# Nanobody variants against ribosomal protein uS7

The surface covered by the starting nanobody was a patchwork of helices and loops on small ribosomal subunit protein uS7 from Halococcus morrhuae, mixing acidic and amide side chains with a few hydrophobic ones. All structures and binding outcomes described here were computed by a prediction model, and none was measured at the bench.

Target sequence: MSESEAPEPDQPAGAEEATGAKLFERWDVTGIEYDDPSTERYITVTPVEHTMGRHAGKQFQKSEISIVERLINRLMQTDENTGKKQQATRIVRNAFDLIAERTEESPVQVLVSAVENAAPREETVRLKYGGISVPQAVDVAPQRRVDQALKFIAEGTHSASFKSPTDAHEALAEQLTGAANYDVQTYAVNQKEEKERVAAAAR

Starting nanobody: EVQLVESGGGLVQAGGSLGLSCSASGLIFRRYIMGWYRQAPGKQREFVARIMPLGKTNYADTVKGRFTISRDNAKNTVYLQMNSLKPEDTAVYYCSSSRGLYDDYWGQGTLVTVSS

Residues are numbered sequentially along each chain. In the starting model, Arg30 and Arg31 of CDR1 engaged target Asp35. Met52, Pro53 and Leu54 of CDR2 gathered around target Asn181, with Leu54 also reaching target Glu105 and Val110. In CDR3, Arg99 met target Asn117 and Tyr182, and Leu101 rested on target Val184.

Every mutation was in the nanobody, and each variant was compared with the template, the best design up to that point.

## Met52 to Tyr

Met52 to Tyr greatly improved predicted binding. The methionine had lain against target Asn181, and the tyrosine kept that contact while extending to target Asp183. A broad, rigid ring probably covered this stretch of backbone and polar side chains better than a flexible chain did. This variant became the template.

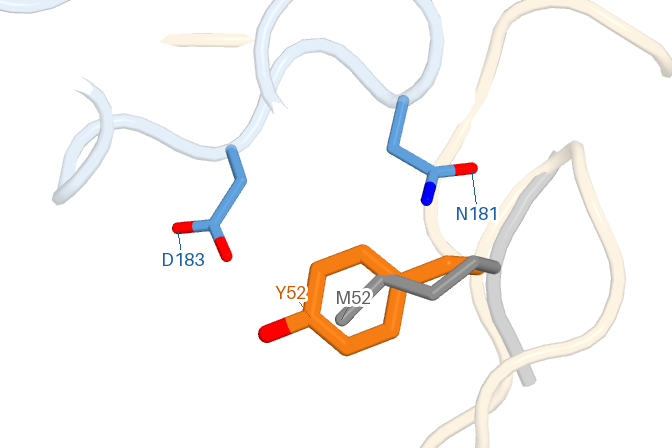
Met52 to Tyr beside target Asn181 and Asp183, with the old side chain gray, the new one orange and target residues blue. The close-ups each come from a single predicted structure, whose polar contacts are dashed; some don't hold up in repeat predictions, and the text doesn't count them.

## Arg31 to Tyr, Arg99 to Trp, Leu101 to Lys

This variant ranked far lower and had no reliable pose. In the template, Arg31 formed a salt bridge with target Asp35, Arg99 hydrogen-bonded to target Asn117, and Leu101 lay against target Glu193. Aromatic rings could not supply the arginines' charge, a plausible cost, though no mutation was isolated.

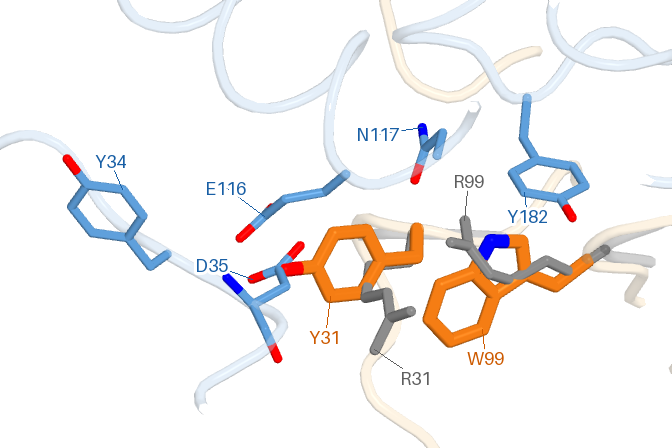
Arg99 to Trp and Arg31 to Tyr, overlaid on the template pose near target Asp35, Asn117 and Tyr182.

## Tyr52 to Ser

Serine at position 52 made a much poorer predicted binder, which the model could not place with confidence. It was presumably too short to span target Asn181 and Asp183 as the ring had, and a hydroxyl alone was no substitute.

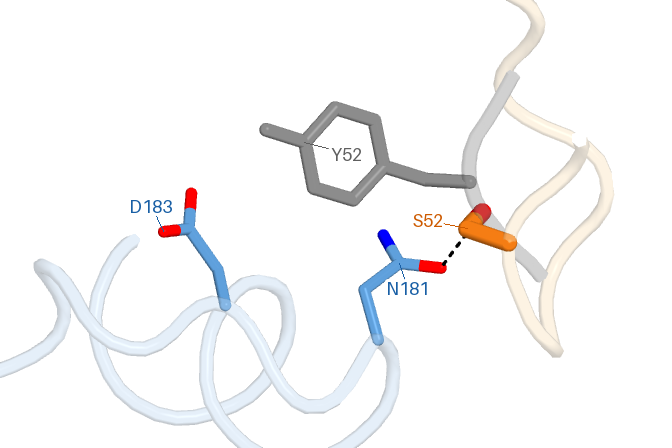
Tyr52 to Ser beside target Asn181 and Asp183.

## Ile33 to Leu, Leu54 to Glu, Arg99 to Met

The modelled interaction became much weaker with these mutations, and no dependable pose emerged. Ile33 had only grazed the target, whereas Leu54 had nestled against target Thr103, Val110 and Asn181. Glutamate may have been ill-suited to that partly hydrophobic spot, and methionine lacked the hydrogen-bond donors of Arg99. The template stood.

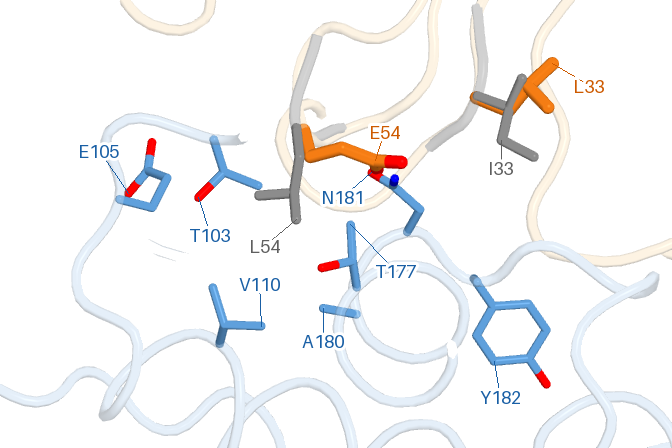
Leu54 to Glu and Ile33 to Leu, overlaid on the template pose near target Thr103, Val110, Asn181 and Tyr182.

## Arg30 to Ile, Leu54 to Val, Tyr102 to Phe

Predicted binding was sharply reduced in this variant, whose placement was uncertain. Isoleucine could not keep Arg30's salt bridge to target Asp35, and valine offered less reach than Leu54. Tyr102 had merely brushed target Arg197, so the first two mutations were the likelier causes.

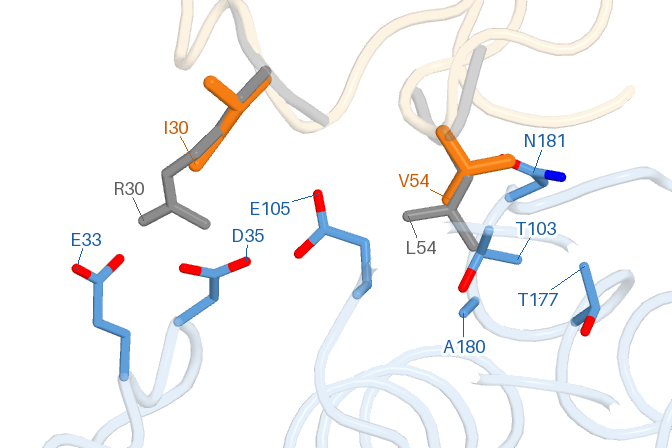
Leu54 to Val and Arg30 to Ile, overlaid on the template pose near target Asp35, Thr103 and Asn181.

## Gly100 to Ile, Leu101 to Tyr, Tyr102 to Phe

This CDR3 variant ranked lower than the template. Ile100 pressed against target Tyr182, which the glycine had only skimmed. Tyr101 left target Glu193 and hydrogen-bonded to target Arg121, Lys192 and Glu196, while Phe102 found no lasting partner.

The pose also shifted: Arg99 gave up target Asn117 and Tyr182 for a salt bridge with target Asp35, and Arg30 lost its own. The new hydrogen bonds apparently did not repay that rearrangement.

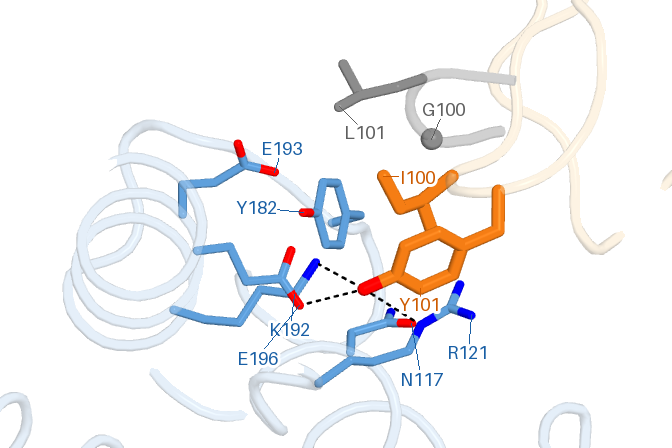
Leu101 to Tyr and Gly100 to Ile near target Arg121, Tyr182, Lys192 and Glu196, with the template overlaid on the new pose.

## Arg31 to Tyr, Arg99 to Gly, Leu101 to Phe

Together these mutations were predicted to destabilize the complex severely, leaving no trustworthy pose. The charge facing target Asp35 from position 31 was gone, as was the entire side chain that had reached target Asn117 and Tyr182. Any effect of Phe101 could not be separated from those losses.

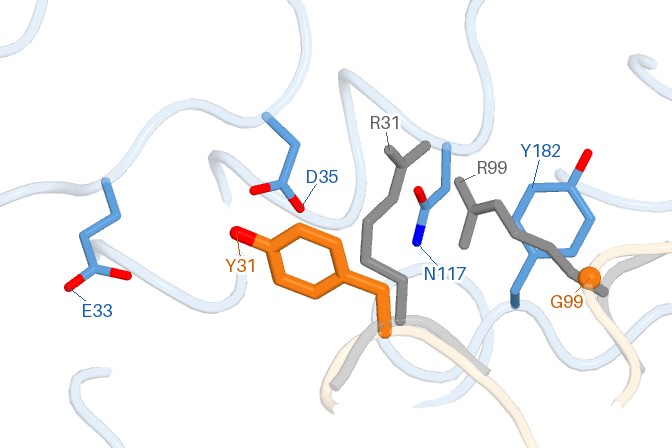
Arg31 to Tyr and Arg99 to Gly, overlaid on the template pose near target Asp35, Asn117 and Tyr182.

## Leu54 to Val, Gly100 to Ala, Tyr102 to Asn

This variant was a far poorer predicted binder and could not be positioned reliably. Valine again shortened the side chain facing target Thr103 and Val110. Alanine may have crowded or stiffened CDR3 near target Tyr182, Val184 and Glu193, and asparagine removed the ring beside target Arg197.

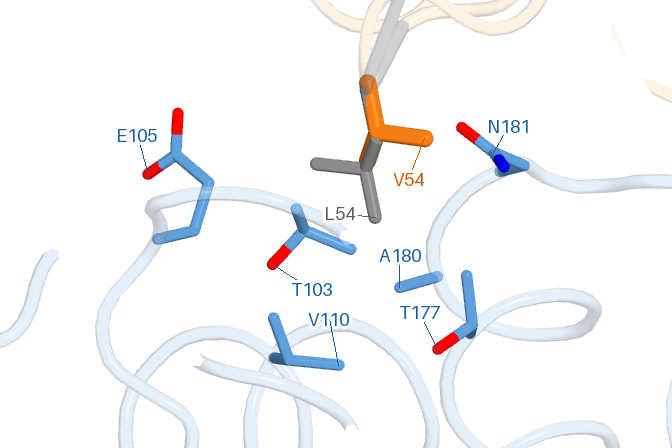
Leu54 to Val, overlaid on the template pose near target Thr103, Val110 and Asn181.

## Pro53 to Ile, Arg99 to Ser, Gly100 to Arg

Predicted binding fell steeply with this combination, and the pose was unresolved. Pro53 had lain against target Asn181 and may also have shaped CDR2. Serine was probably too short to reach target Asn117, and an arginine one position along did not rescue the variant.

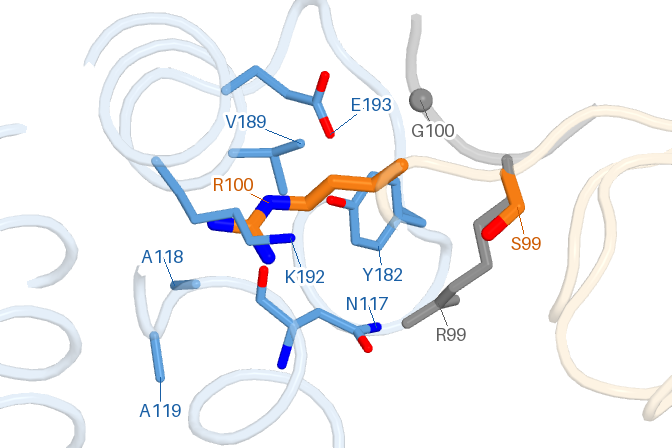
Gly100 to Arg and Arg99 to Ser, overlaid on the template pose near target Asn117, Tyr182 and Glu193.

## Arg30 to Tyr, Arg31 to Gly, Tyr102 to Arg

These mutations made the modelled interaction far weaker, with no credible pose. CDR1 lost the charges that had paired with target Asp35, while Arg102 put a positive charge near target Arg197. Either could have contributed, and the template was retained.

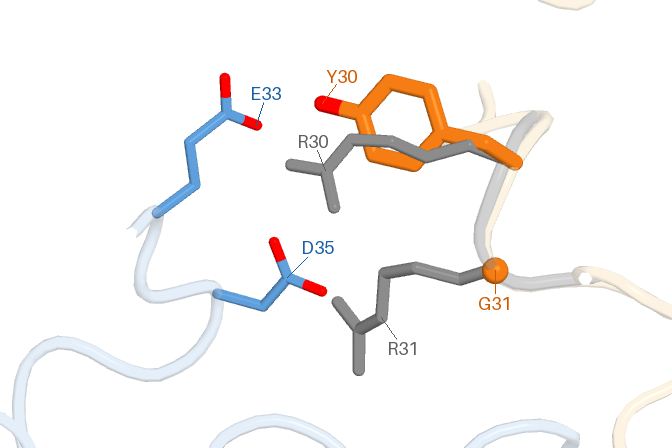
Arg30 to Tyr and Arg31 to Gly, overlaid on the template pose near target Glu33 and Asp35.

## Leu54 to Ser

On its own, Leu54 to Ser greatly reduced predicted binding. Leucine had contacted target Thr103, Val110 and Asn181 and hydrogen-bonded to Asn181 through its backbone. Serine only grazed Asn181, in a different pose, suggesting that the leucine side chain helped hold CDR2 in place.

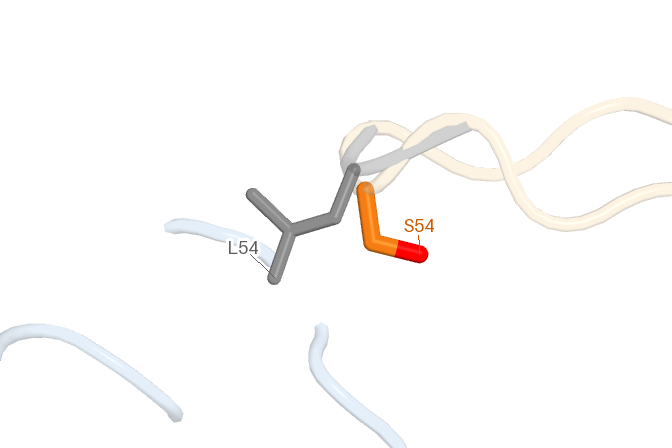
Leu54 to Ser with the template overlaid on the new pose, where no target residue is close enough to be drawn.

## Gly55 to Asn, Leu101 to Arg, Asp104 to Ile

This variant ranked higher and became the template. Where Leu101 had simply rested on target Glu193, Arg101 hydrogen-bonded to target Asn190 and made a backbone hydrogen bond with Glu193. A long polar side chain seemed to suit this helix despite the like charge of target Arg197 nearby. Positions 55 and 104 had no persistent target contacts before or after, but indirect effects from them could not be excluded.

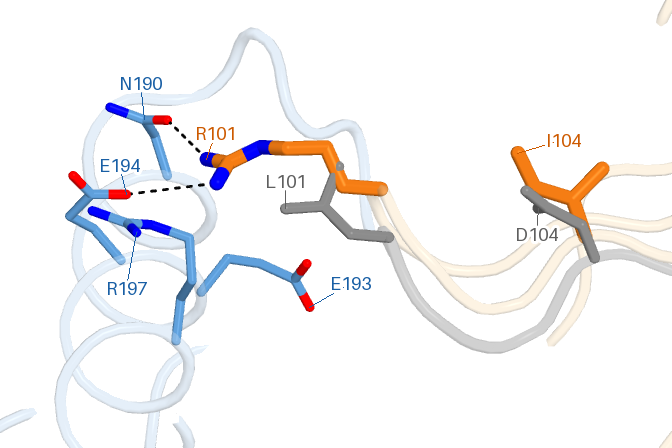
Leu101 to Arg and Asp104 to Ile, shown with target Asn190, Glu193 and Arg197.

## Leu54 to Phe, Arg99 to Asn, Tyr102 to Asp

Predicted binding was greatly reduced by this set. In a shifted pose, Phe54 kept the backbone hydrogen bond to target Asn181 and spread across a wider patch, including target Thr103, Gln109, Val110 and Ser113. However, Asn99 lost target Asn117 and hardly reached target Tyr182, and Asp102 had no stable contact. Those losses may have outweighed the extra packing, so phenylalanine itself remained unjudged.

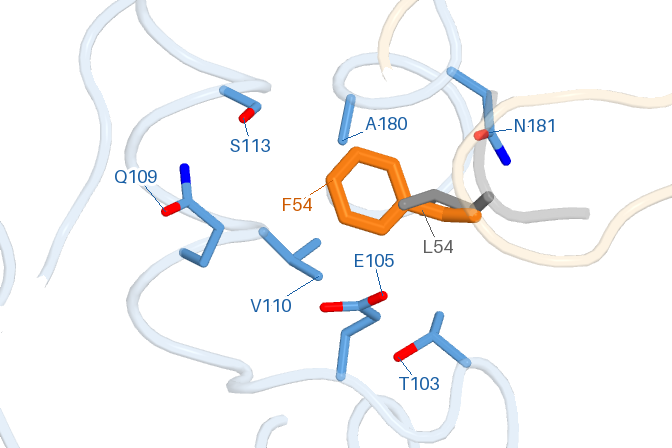
Leu54 to Phe among target Thr103, Gln109, Val110, Ser113 and Asn181.

## Arg99 to Asp

Aspartate at position 99 was predicted to destabilize the complex strongly. The hydrogen bond to target Asn117 disappeared, and only a glancing contact with target Tyr182 remained. New contacts elsewhere, including a salt bridge from Arg31 to target Glu116, did not compensate. This single mutation suggested that arginine's reach and hydrogen-bond donors mattered, although charge reversal may have added to the cost.

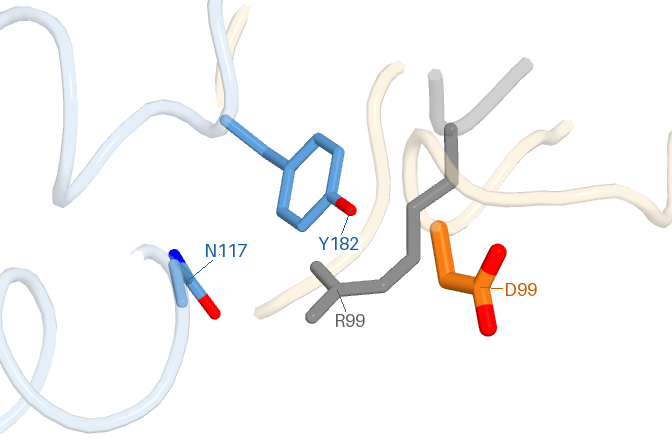
Arg99 to Asp beside target Asn117 and Tyr182.

## Arg31 to Lys, Tyr52 to Phe, Lys56 to Gln

The modelled interaction grew stronger with these mutations, and all were kept. Arg31 had only rested against target Asp35 in the current template, whereas Lys31 also formed a salt bridge. Phe52 preserved the packing on target Asn181 and Asp183, implying that the hydroxyl was dispensable. Gln56 exchanged lysine's faint contact with Asp183 for a hydrogen bond to Asn181. No variant separated their contributions.

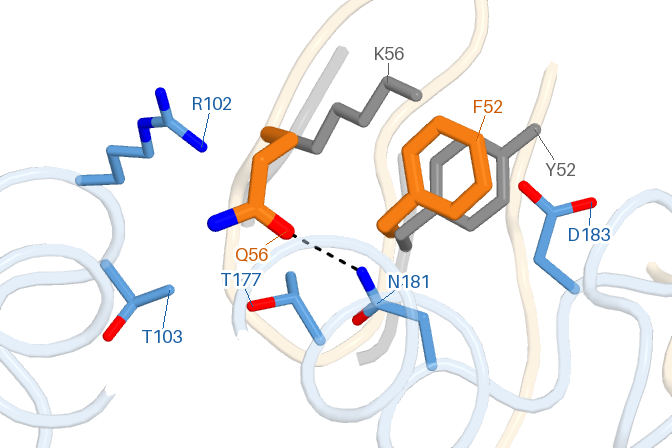
Tyr52 to Phe and Lys56 to Gln beside target Asn181 and Asp183.

## The resulting design and what uS7 favors

That variant was the best overall, ranking far above the start with a confidently predicted interface. It carried Lys31, Phe52, Asn55, Gln56, Arg101 and Ile104.

Final nanobody: EVQLVESGGGLVQAGGSLGLSCSASGLIFRKYIMGWYRQAPGKQREFVARIFPLNQTNYADTVKGRFTISRDNAKNTVYLQMNSLKPEDTAVYYCSSSRGRYDIYWGQGTLVTVSS

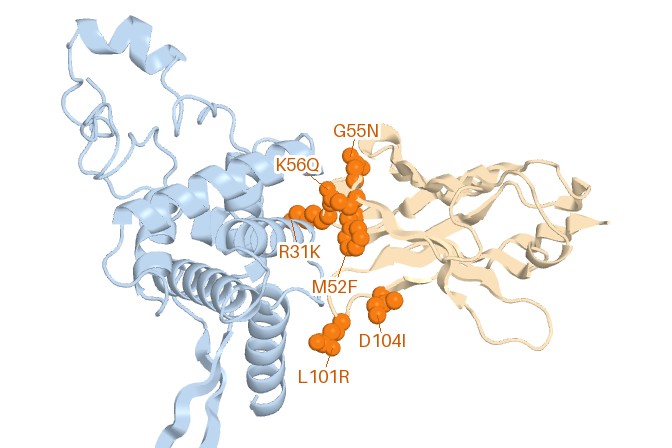
The final complex, with the target pale blue, the nanobody pale orange and side chains that differ from the start as orange spheres.

The predictions favored a CDR2 wrapped around target Asn181, with an aromatic ring at 52 reaching target Asp183 and leucine at 54 against target Thr103 and Val110. In CDR3 they favored arginine at 99, facing target Asn117 and Tyr182. Single mutations supported these three choices.

Evidence from combined mutations also favored positive side chains at 30 and 31 for target Asp35, glutamine at 56 for target Asn181, and arginine at 101 for target Asn190 and Glu193. Pro53, Gly100 and Tyr102 were best retained, though never tested alone.

The changes to avoid, by these predictions, were serine at 52 or 54, any replacement tried for Arg99, and loss of the CDR1 charges. Added contacts did not help when they came with the loss of these anchors.